# Designing an antibody Fv against a NifU family protein

The target was a NifU family protein from Nannocystaceae.

Target sequence: MLDGEALIERVREVLAECRPMIQQDGGDLHLLDIKDDIVHVALSGNCIGCPSSQATLKQGIEKRLRLRIPQIKGVASPQLQ

Starting Fv, numbered sequentially along each chain: VH: QVQLVQSGAEVKKPGASVKVSCKASGYTSTDYVIHWVRQAPGQGLEWIGKILFDTGVAHFNQKFEDRATLTVDRSTSTVYMELSSLRSEDTAVYYCAKEYEGAMGYWGQGTTVTVSS VL: DIQMTQSPSSLSASVGDRVTITCRTSGNIYYVLAWYQQKPGKAPKLLIYNAKRLADAVPSRFSGSGSGTDYTLTISSLQPEDFATYYCQHYYSKPPTFGGGTKVEIK

Co-folded model of the target and the binder:
Amino acid sequence: MLDGEALIERVREVLAECRPMIQQDGGDLHLLDIKDDIVHVALSGNCIGCPSSQATLKQGIEKRLRLRIPQIKGVASPQLQ
Amino acid sequence: QVQLVQSGAEVKKPGASVKVSCKASGYTSTDYVIHWVRQAPGQGLEWIGKILFDTGVAHFNQKFEDRATLTVDRSTSTVYMELSSLRSEDTAVYYCAKEYEGAMGYWGQGTTVTVSS
Amino acid sequence: DIQMTQSPSSLSASVGDRVTITCRTSGNIYYVLAWYQQKPGKAPKLLIYNAKRLADAVPSRFSGSGSGTDYTLTISSLQPEDFATYYCQHYYSKPPTFGGGTKVEIK
Repeated sequence: MLDGEALIERVREVLAECRPMIQQDGGDLHLLDIKDDIVHVALSGNCIGCPSSQATLKQGIEKRLRLRIPQIKGVASPQLQ
Repeated sequence: QVQLVQSGAEVKKPGASVKVSCKASGYTSTDYVIHWVRQAPGQGLEWIGKILFDTGVAHFNQKFEDRATLTVDRSTSTVYMELSSLRSEDTAVYYCAKEYEGAMGYWGQGTTVTVSS
Repeated sequence: DIQMTQSPSSLSASVGDRVTITCRTSGNIYYVLAWYQQKPGKAPKLLIYNAKRLADAVPSRFSGSGSGTDYTLTISSLQPEDFATYYCQHYYSKPPTFGGGTKVEIK
């Protein structure tokens, strides 16, 4: 089980795999915080124009994180709460 | 360790163009995002645009979109910013910066561009 | 465009003082904000990204906080090397924009 900086770094690595496709389209993905094994992210740029696309992207990020880091309980975004 | 070295100062007349280079060194990764920002004398900072180093895809501040061009030379690890139809209000220090987590994490030393009659 | 309003525009402080700089945005930027330090004749230096995350090699006396449209940079105990101009910047939407700056001067 990872904690502290080790967990942050592992999550950052997995999120880095997601960012190129988002950045190609003029968007981006930002790691805000990890609290109680929930990863908090924000989307920026072109991604912010459509809430349903944001929700779909968030769900895809969550699936990837939970696959790669099984201790992750979910992904949250202040834009979709 | 990433370092960004920019080309030297330029003096231009109104209506001319300027091309500023920004050479990345100290690391071999090609997945950089390079931003361009300017700062007029005694003023704040203004974003011009960014370019994805590995694909050459660029995004611009609409204010500059018709005058600014961003290009990449992968063989020399160099990004170029060209600004055309220069005016006196384009007088500024021009910075390139490598993105880190969406912010501008590593900055070049700046290139002074002076536009005067 | 999202406008960034920084306050104060300048302040005078002594070594050891707690310094607080604020940045107000014209729309919600959901923590997608950075703070930079700039000394005369030098490029800006990243201090804080994503509102509260400390950049590499930045001393822990620097911290960021806030949410929504109101964000704060705090220097807990001002040091001689901290006299500089500070800028906030959002990168939530295109174009990213910067605050007008806060000049921190020695008293």

Every structure and binding effect described here was computed rather than measured.

## H:D31Y

The first mutation put tyrosine in place of H:D31, a CDR-H1 residue with no stable target contact (H: and L: mark the antibody's heavy and light chains; target residues have no prefix). Predicted affinity rose, and this variant became the baseline. The tyrosine rested against P20 and hydrogen-bonded to Q23, probably helping by reaching a helix that the short aspartate had left unused.

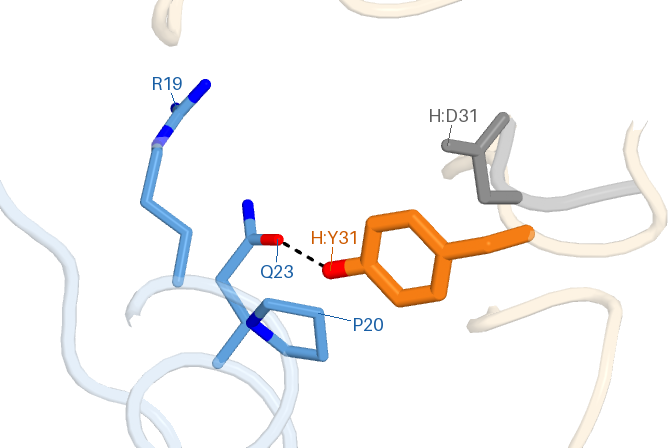
H:D31Y near R19, P20 and Q23, with the old side chain gray, the new one orange and target residues blue. The close-ups each come from a single predicted structure, whose polar contacts are dashed; a bond that most other predictions lack is treated as absent in the text.

## H:L52N

H:L52, which lay against Q23 and Q24 from CDR-H2, became asparagine. The modelled interaction got weaker. Asparagine made no lasting contact, and H:E99 lost its hydrogen bond to Q23. Although glutamines are polar, their methylene groups offer a nonpolar surface that apparently suited leucine.

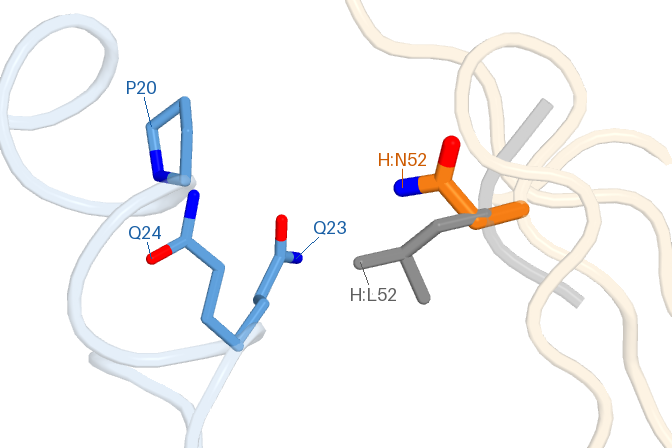
H:L52N beside P20, Q23 and Q24.

## H:V33N and L:Y92L

H:V33, which only grazed Q23, became asparagine, and L:Y92 became leucine. That CDR-L3 tyrosine had leaned on S44 and I48, with a hydrogen bond to Q79 and a backbone-to-backbone one to G45.

The pair was predicted to be harmful. Leucine kept G45 and I48 but gave up S44 and Q79, while H:N33 still only grazed Q23. Elsewhere, H:K50 and L:K52 gained contacts, but H:Y31 lost its hydrogen bond and H:L52 its packing. Either mutation could have been responsible.

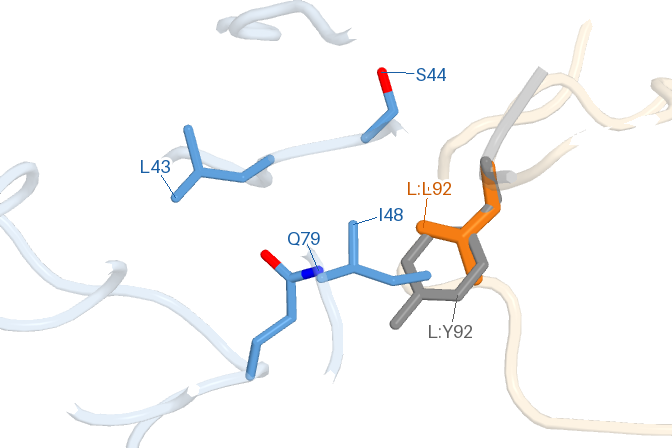
L:Y92L with L43, S44, I48 and Q79.

## H:G102R

Arginine replaced H:G102, a CDR-H3 residue in faint contact with R19, D28 and H30. Predicted affinity fell sharply, and the complex could not be modelled reliably. D28 might seem an inviting partner for arginine, but there was probably too little room for a long side chain.

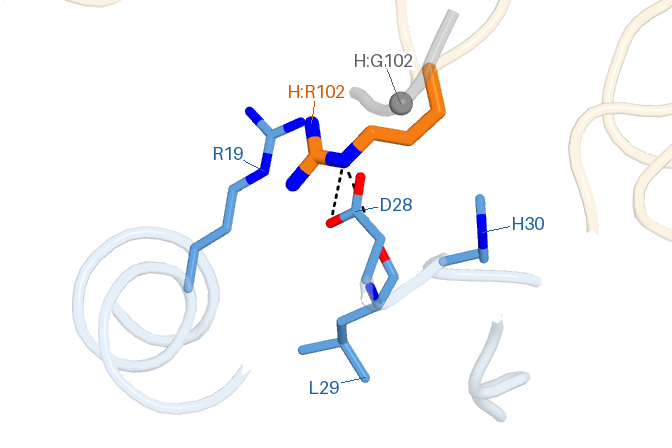
H:G102R among R19, D28, L29 and H30.

## H:T55L and L:V32H

H:T55, which brushed Q24, became leucine, while L:V32, nestled against H30, became histidine. Together they were expected to hurt badly. No dependable binding arrangement emerged. Crowding by the larger histidine near H30 is plausible, but the two effects could not be separated.

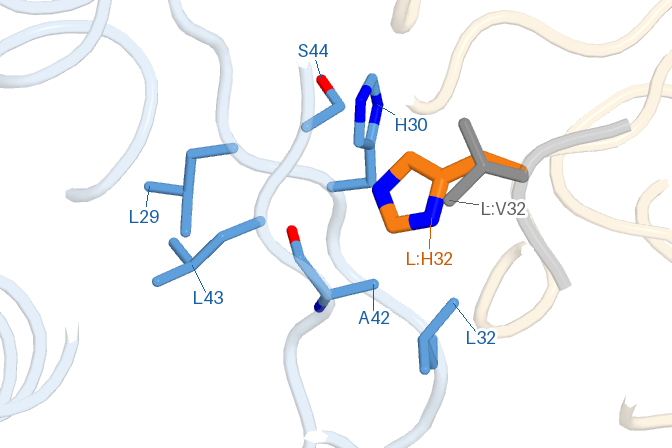
L:V32H overlaid on the earlier design's pose, near H30, L32, A42 and S44.

## H:M104A and L:R53F

Alanine replaced H:M104, which had no consistent target contact, and phenylalanine replaced L:R53, whose positive charge sat close to that of R12. The modelled interaction got stronger, and both mutations joined the baseline.

From CDR-L2, the new ring settled against the target's L32. H:A104 stayed out of contact, and H:E101 lost its salt bridge to R12. Trading charge repulsion for hydrophobic packing is a likely explanation, though an indirect contribution from the alanine remains possible.

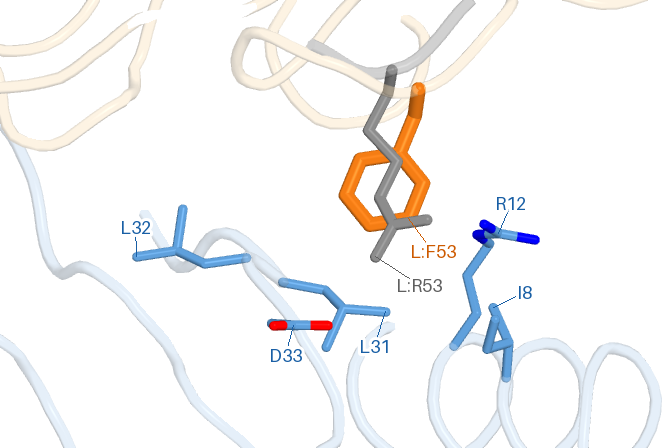
L:R53F with I8, R12, L31, L32 and D33.

## L:Y31I and L:F53L

Two aromatics resting on the target's L32 were exchanged: L:Y31 for isoleucine and L:F53 for leucine. Predicted affinity fell steeply. Isoleucine still reached L32, but leucine merely skimmed R12, and H:E101 stopped packing against that arginine. Hydrophobicity alone seemed insufficient here; the reach and flat face of at least one ring probably mattered.

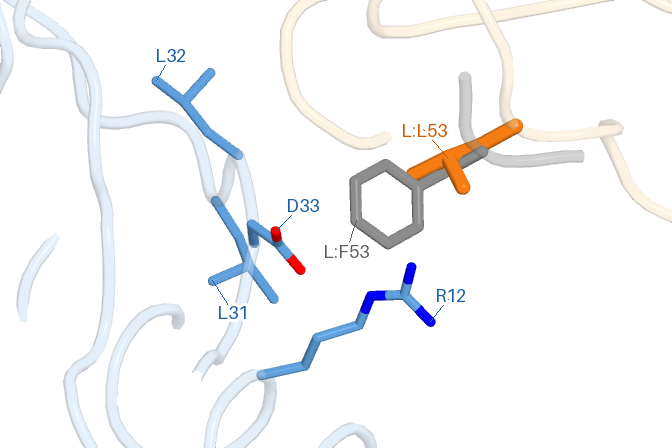
L:F53L beside R12, L31, L32 and D33.

## L:F53L and L:Y92D

Leucine again replaced L:F53 at the L32 patch, now with aspartate replacing L:Y92, the partner of S44, G45, I48 and Q79. The modelled interaction got much weaker. Leucine only brushed R12 and L31, and aspartate retained just the backbone bond to G45. New contacts from L:Y31 to P78 and L:N50 to H30 apparently could not offset the loss of both rings.

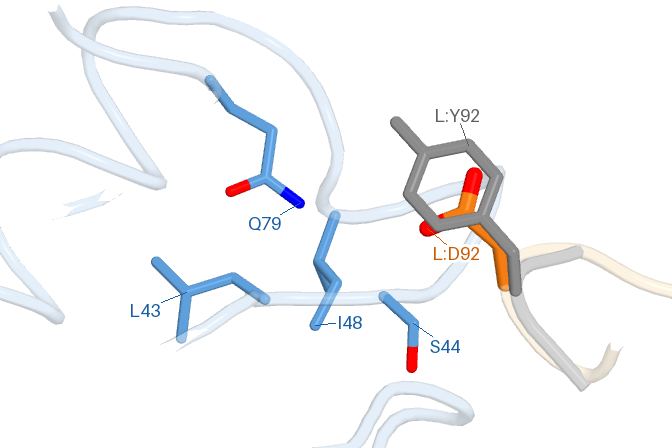
L:Y92D with L43, S44, I48 and Q79.

## L:Y30R and L:Y92K

Arginine took the place of L:Y30, which lay against P78 and Q79, and lysine that of L:Y92, which spanned S44, G45, I48 and Q79. This was predicted to be very harmful. Arginine made only glancing contact with L32, A42 and Q79, and lysine kept only the G45 backbone bond. Flexible, charged side chains seemed poor substitutes for this pair of broad rings.

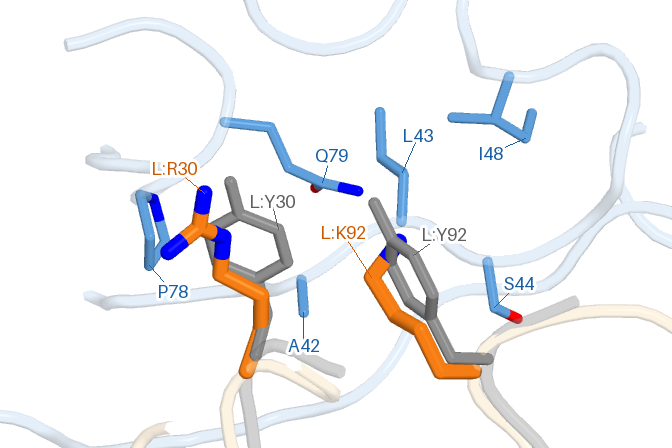
L:Y30R and L:Y92K near A42, S44, I48, P78 and Q79.

## L:V32S and L:Y49K

L:V32, in contact with H30, became serine, and the framework residue L:Y49, hydrogen-bonded to R12, became lysine. Predicted affinity fell far below the baseline, with no trustworthy placement of the antibody. Serine may have given up nonpolar packing, and lysine may have repelled R12, but neither idea was tested alone.

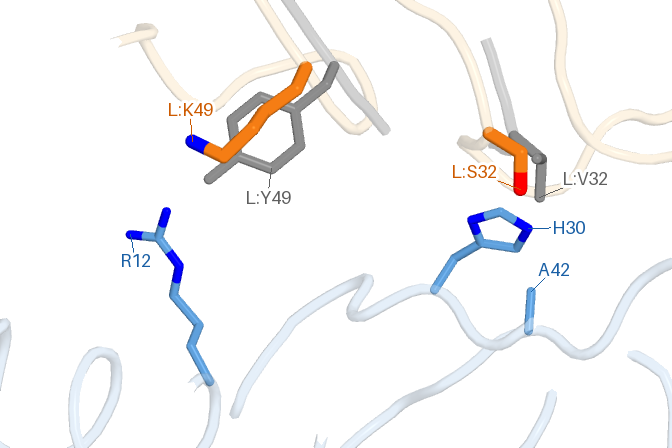
L:V32S and L:Y49K with R12, H30 and A42.

## H:D54N

H:D54, a CDR-H2 residue without a persistent target contact, became its neutral counterpart, asparagine. The mutation was predicted to be harmless but offered no clear gain, so it was not kept. Asparagine also stayed off the target, although neighboring H:T55 gained packing and a hydrogen bond with Q24. The charge here seemed to matter little.

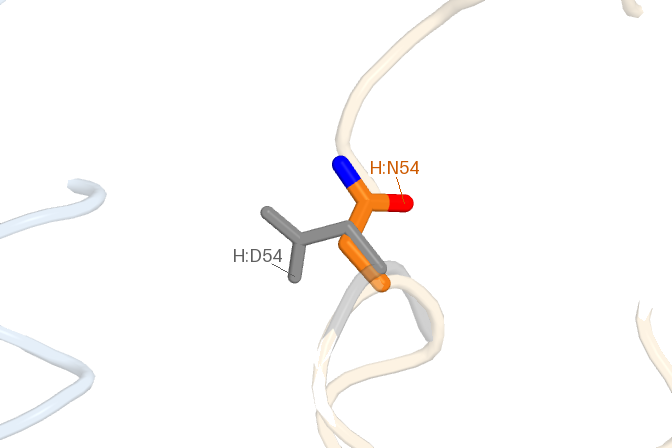
H:D54N, with no target residue near enough to draw.

## H:L52V and L:K52R

Valine replaced H:L52, which rested on Q23 and Q24, and arginine replaced L:K52, which formed a salt bridge with D33. The combination was expected to hurt.

Arginine kept the bridge and added a hydrogen bond to the L32 backbone, while L:N50 and L:F53 picked up contacts with H30 and I8, respectively. The shorter valine, however, lost both glutamines. That echoed H:L52N, making valine the likelier, though unproven, cause.

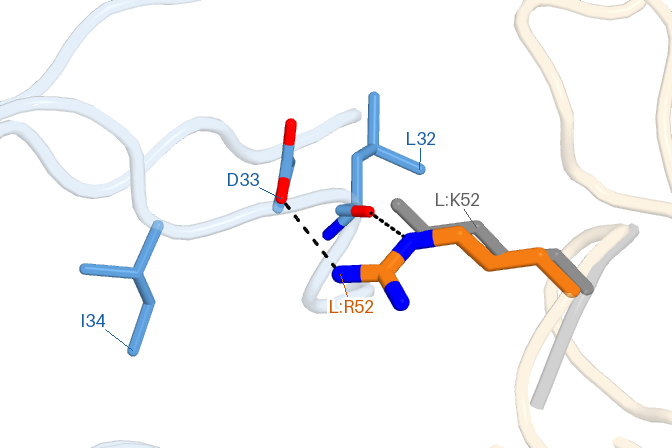
L:K52R beside L32, D33 and I34.

## L:N50Y

L:N50, which hydrogen-bonded to the backbone of the target's L31, became tyrosine. The modelled interaction got far weaker, and the binding geometry was left uncertain. A compact amide can approach a strand's backbone closely, whereas the bulky ring probably could not fit the same space.

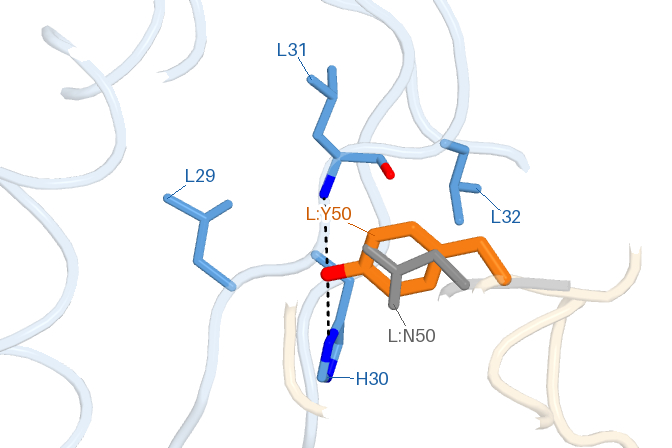
L:N50Y near L29, H30, L31 and L32.

## H:Y31Q and H:G102N

H:Y31, lying against P20, became glutamine, and H:G102, at the fringe of R19, D28 and H30, became asparagine. A large fall in predicted affinity followed.

Glutamine scarcely reached P20. Yet asparagine hydrogen-bonded to D28 and the L29 backbone and pressed against H30, and H:E101 regained its R12 salt bridge. The contacts alone do not explain so large a drop. Losing the ring may have been costly, as may losing glycine's small size and backbone freedom.

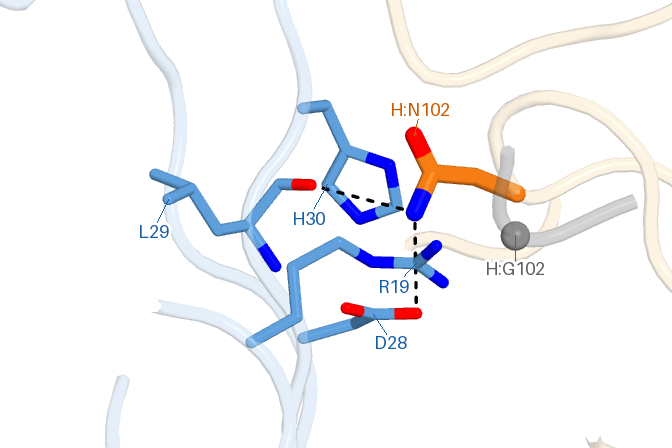
H:G102N among R19, D28, L29 and H30.

## H:G105Q and L:Y92L

Glutamine replaced H:G105, which had no regular target contact, and leucine again replaced L:Y92 beside S44, G45, I48 and Q79. Predicted affinity fell. Glutamine found no partner, and leucine preserved everything except the hydrogen bond to Q79. That bond may have mattered, or removing the glycine may have disturbed CDR-H3.

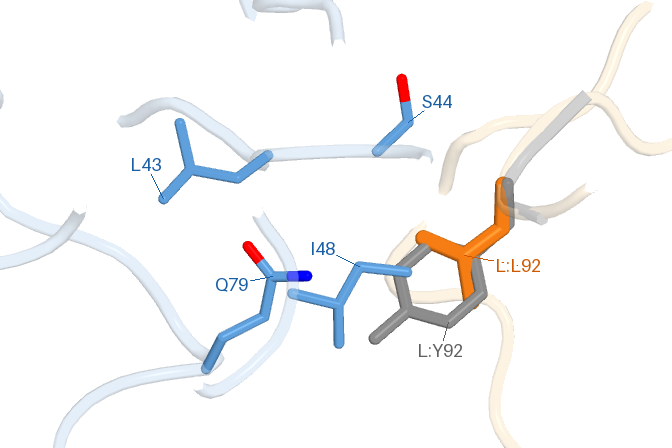
L:Y92L alongside L43, S44, I48 and Q79.

## H:E99D

H:E99 in CDR-H3 was shortened to aspartate. The glutamate had formed a salt bridge with R19 and a hydrogen bond to Q23, while sitting near the negative D28. The mutation was predicted to be helpful and entered the baseline.

Aspartate kept the bridge, remained near D28 and lost the Q23 bond. Meanwhile, H:T55 packed against and hydrogen-bonded to Q24, and H:E101 recovered its salt bridge with R12. The shorter acid may have let the loops settle better, although those same contacts had appeared in variants that brought no gain.

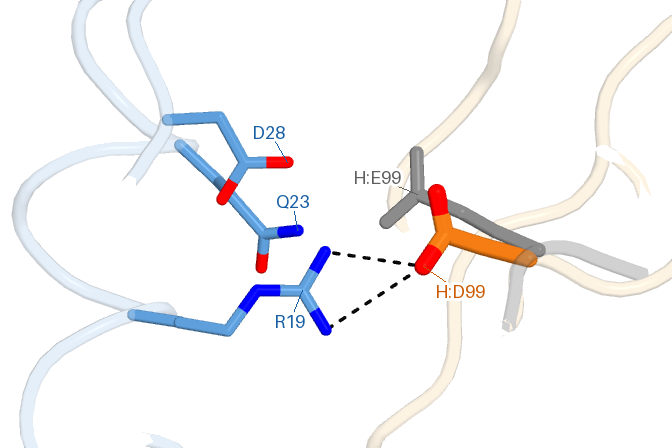
H:E99D with R19, Q23 and D28.

## H:D99L and L:Y91H

Leucine replaced H:D99, the salt-bridge partner of R19, and histidine replaced L:Y91, which leaned on H30. The modelled interaction got substantially weaker.

Leucine only skimmed Q23 and D28, as histidine did H30 and S44, and both H:T55 and H:V57 let go of Q24. H:E101 gained a salt bridge to R19 and H:K50 a hydrogen bond to the G26 backbone, but these apparently could not replace the lost charge pairing and packing.

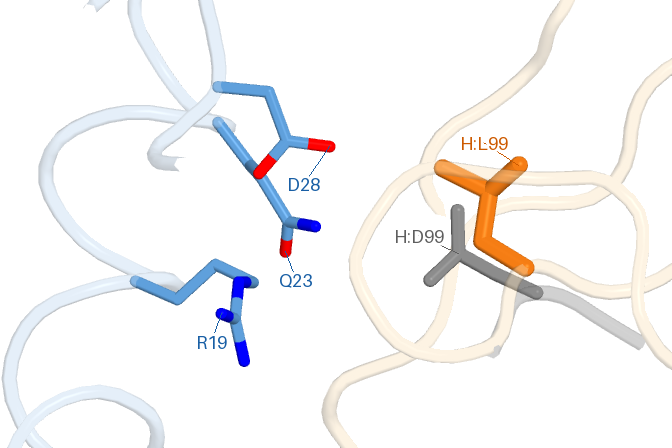
H:D99L beside R19, Q23 and D28.

## H:D31Y, H:E99D, H:M104A and L:R53F together

The best design carried these four mutations. Its predicted affinity was far above that of the starting Fv, and its interface was modelled with confidence.

Final Fv: VH: QVQLVQSGAEVKKPGASVKVSCKASGYTSTYYVIHWVRQAPGQGLEWIGKILFDTGVAHFNQKFEDRATLTVDRSTSTVYMELSSLRSEDTAVYYCAKDYEGAAGYWGQGTTVTVSS VL: DIQMTQSPSSLSASVGDRVTITCRTSGNIYYVLAWYQQKPGKAPKLLIYNAKFLADAVPSRFSGSGSGTDYTLTISSLQPEDFATYYCQHYYSKPPTFGGGTKVEIK

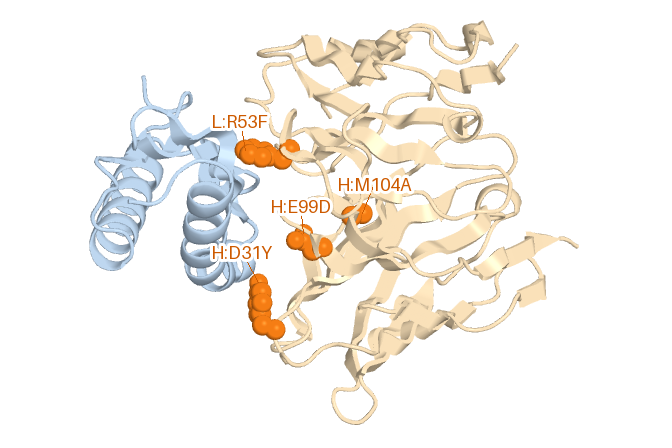
The final complex, with the target pale blue, the antibody pale orange and mutated side chains as orange spheres.

## What this target wants from a binder

On the light chain, the predictions favor aromatic rings: L:Y30 on P78 and Q79, L:Y31 and L:F53 around L32, L:Y91 on H30, and L:Y92 between I48 and Q79. Among them belong compact residues, L:V32 against H30 and L:N50 at the L31 backbone, with the positive L:K52 facing D33.

On the heavy chain, they favor a ring at H:Y31 for P20 and Q23, the nonpolar reach of H:L52 for Q23 and Q24, and acids facing the arginines: the short H:D99 for R19 and H:E101 for R12.

They argue against enlarging H:G102 or L:N50. Less certainly, because the evidence came from paired mutations, they also disfavor positive charge near R12 and replacing interface rings with aliphatic or charged side chains.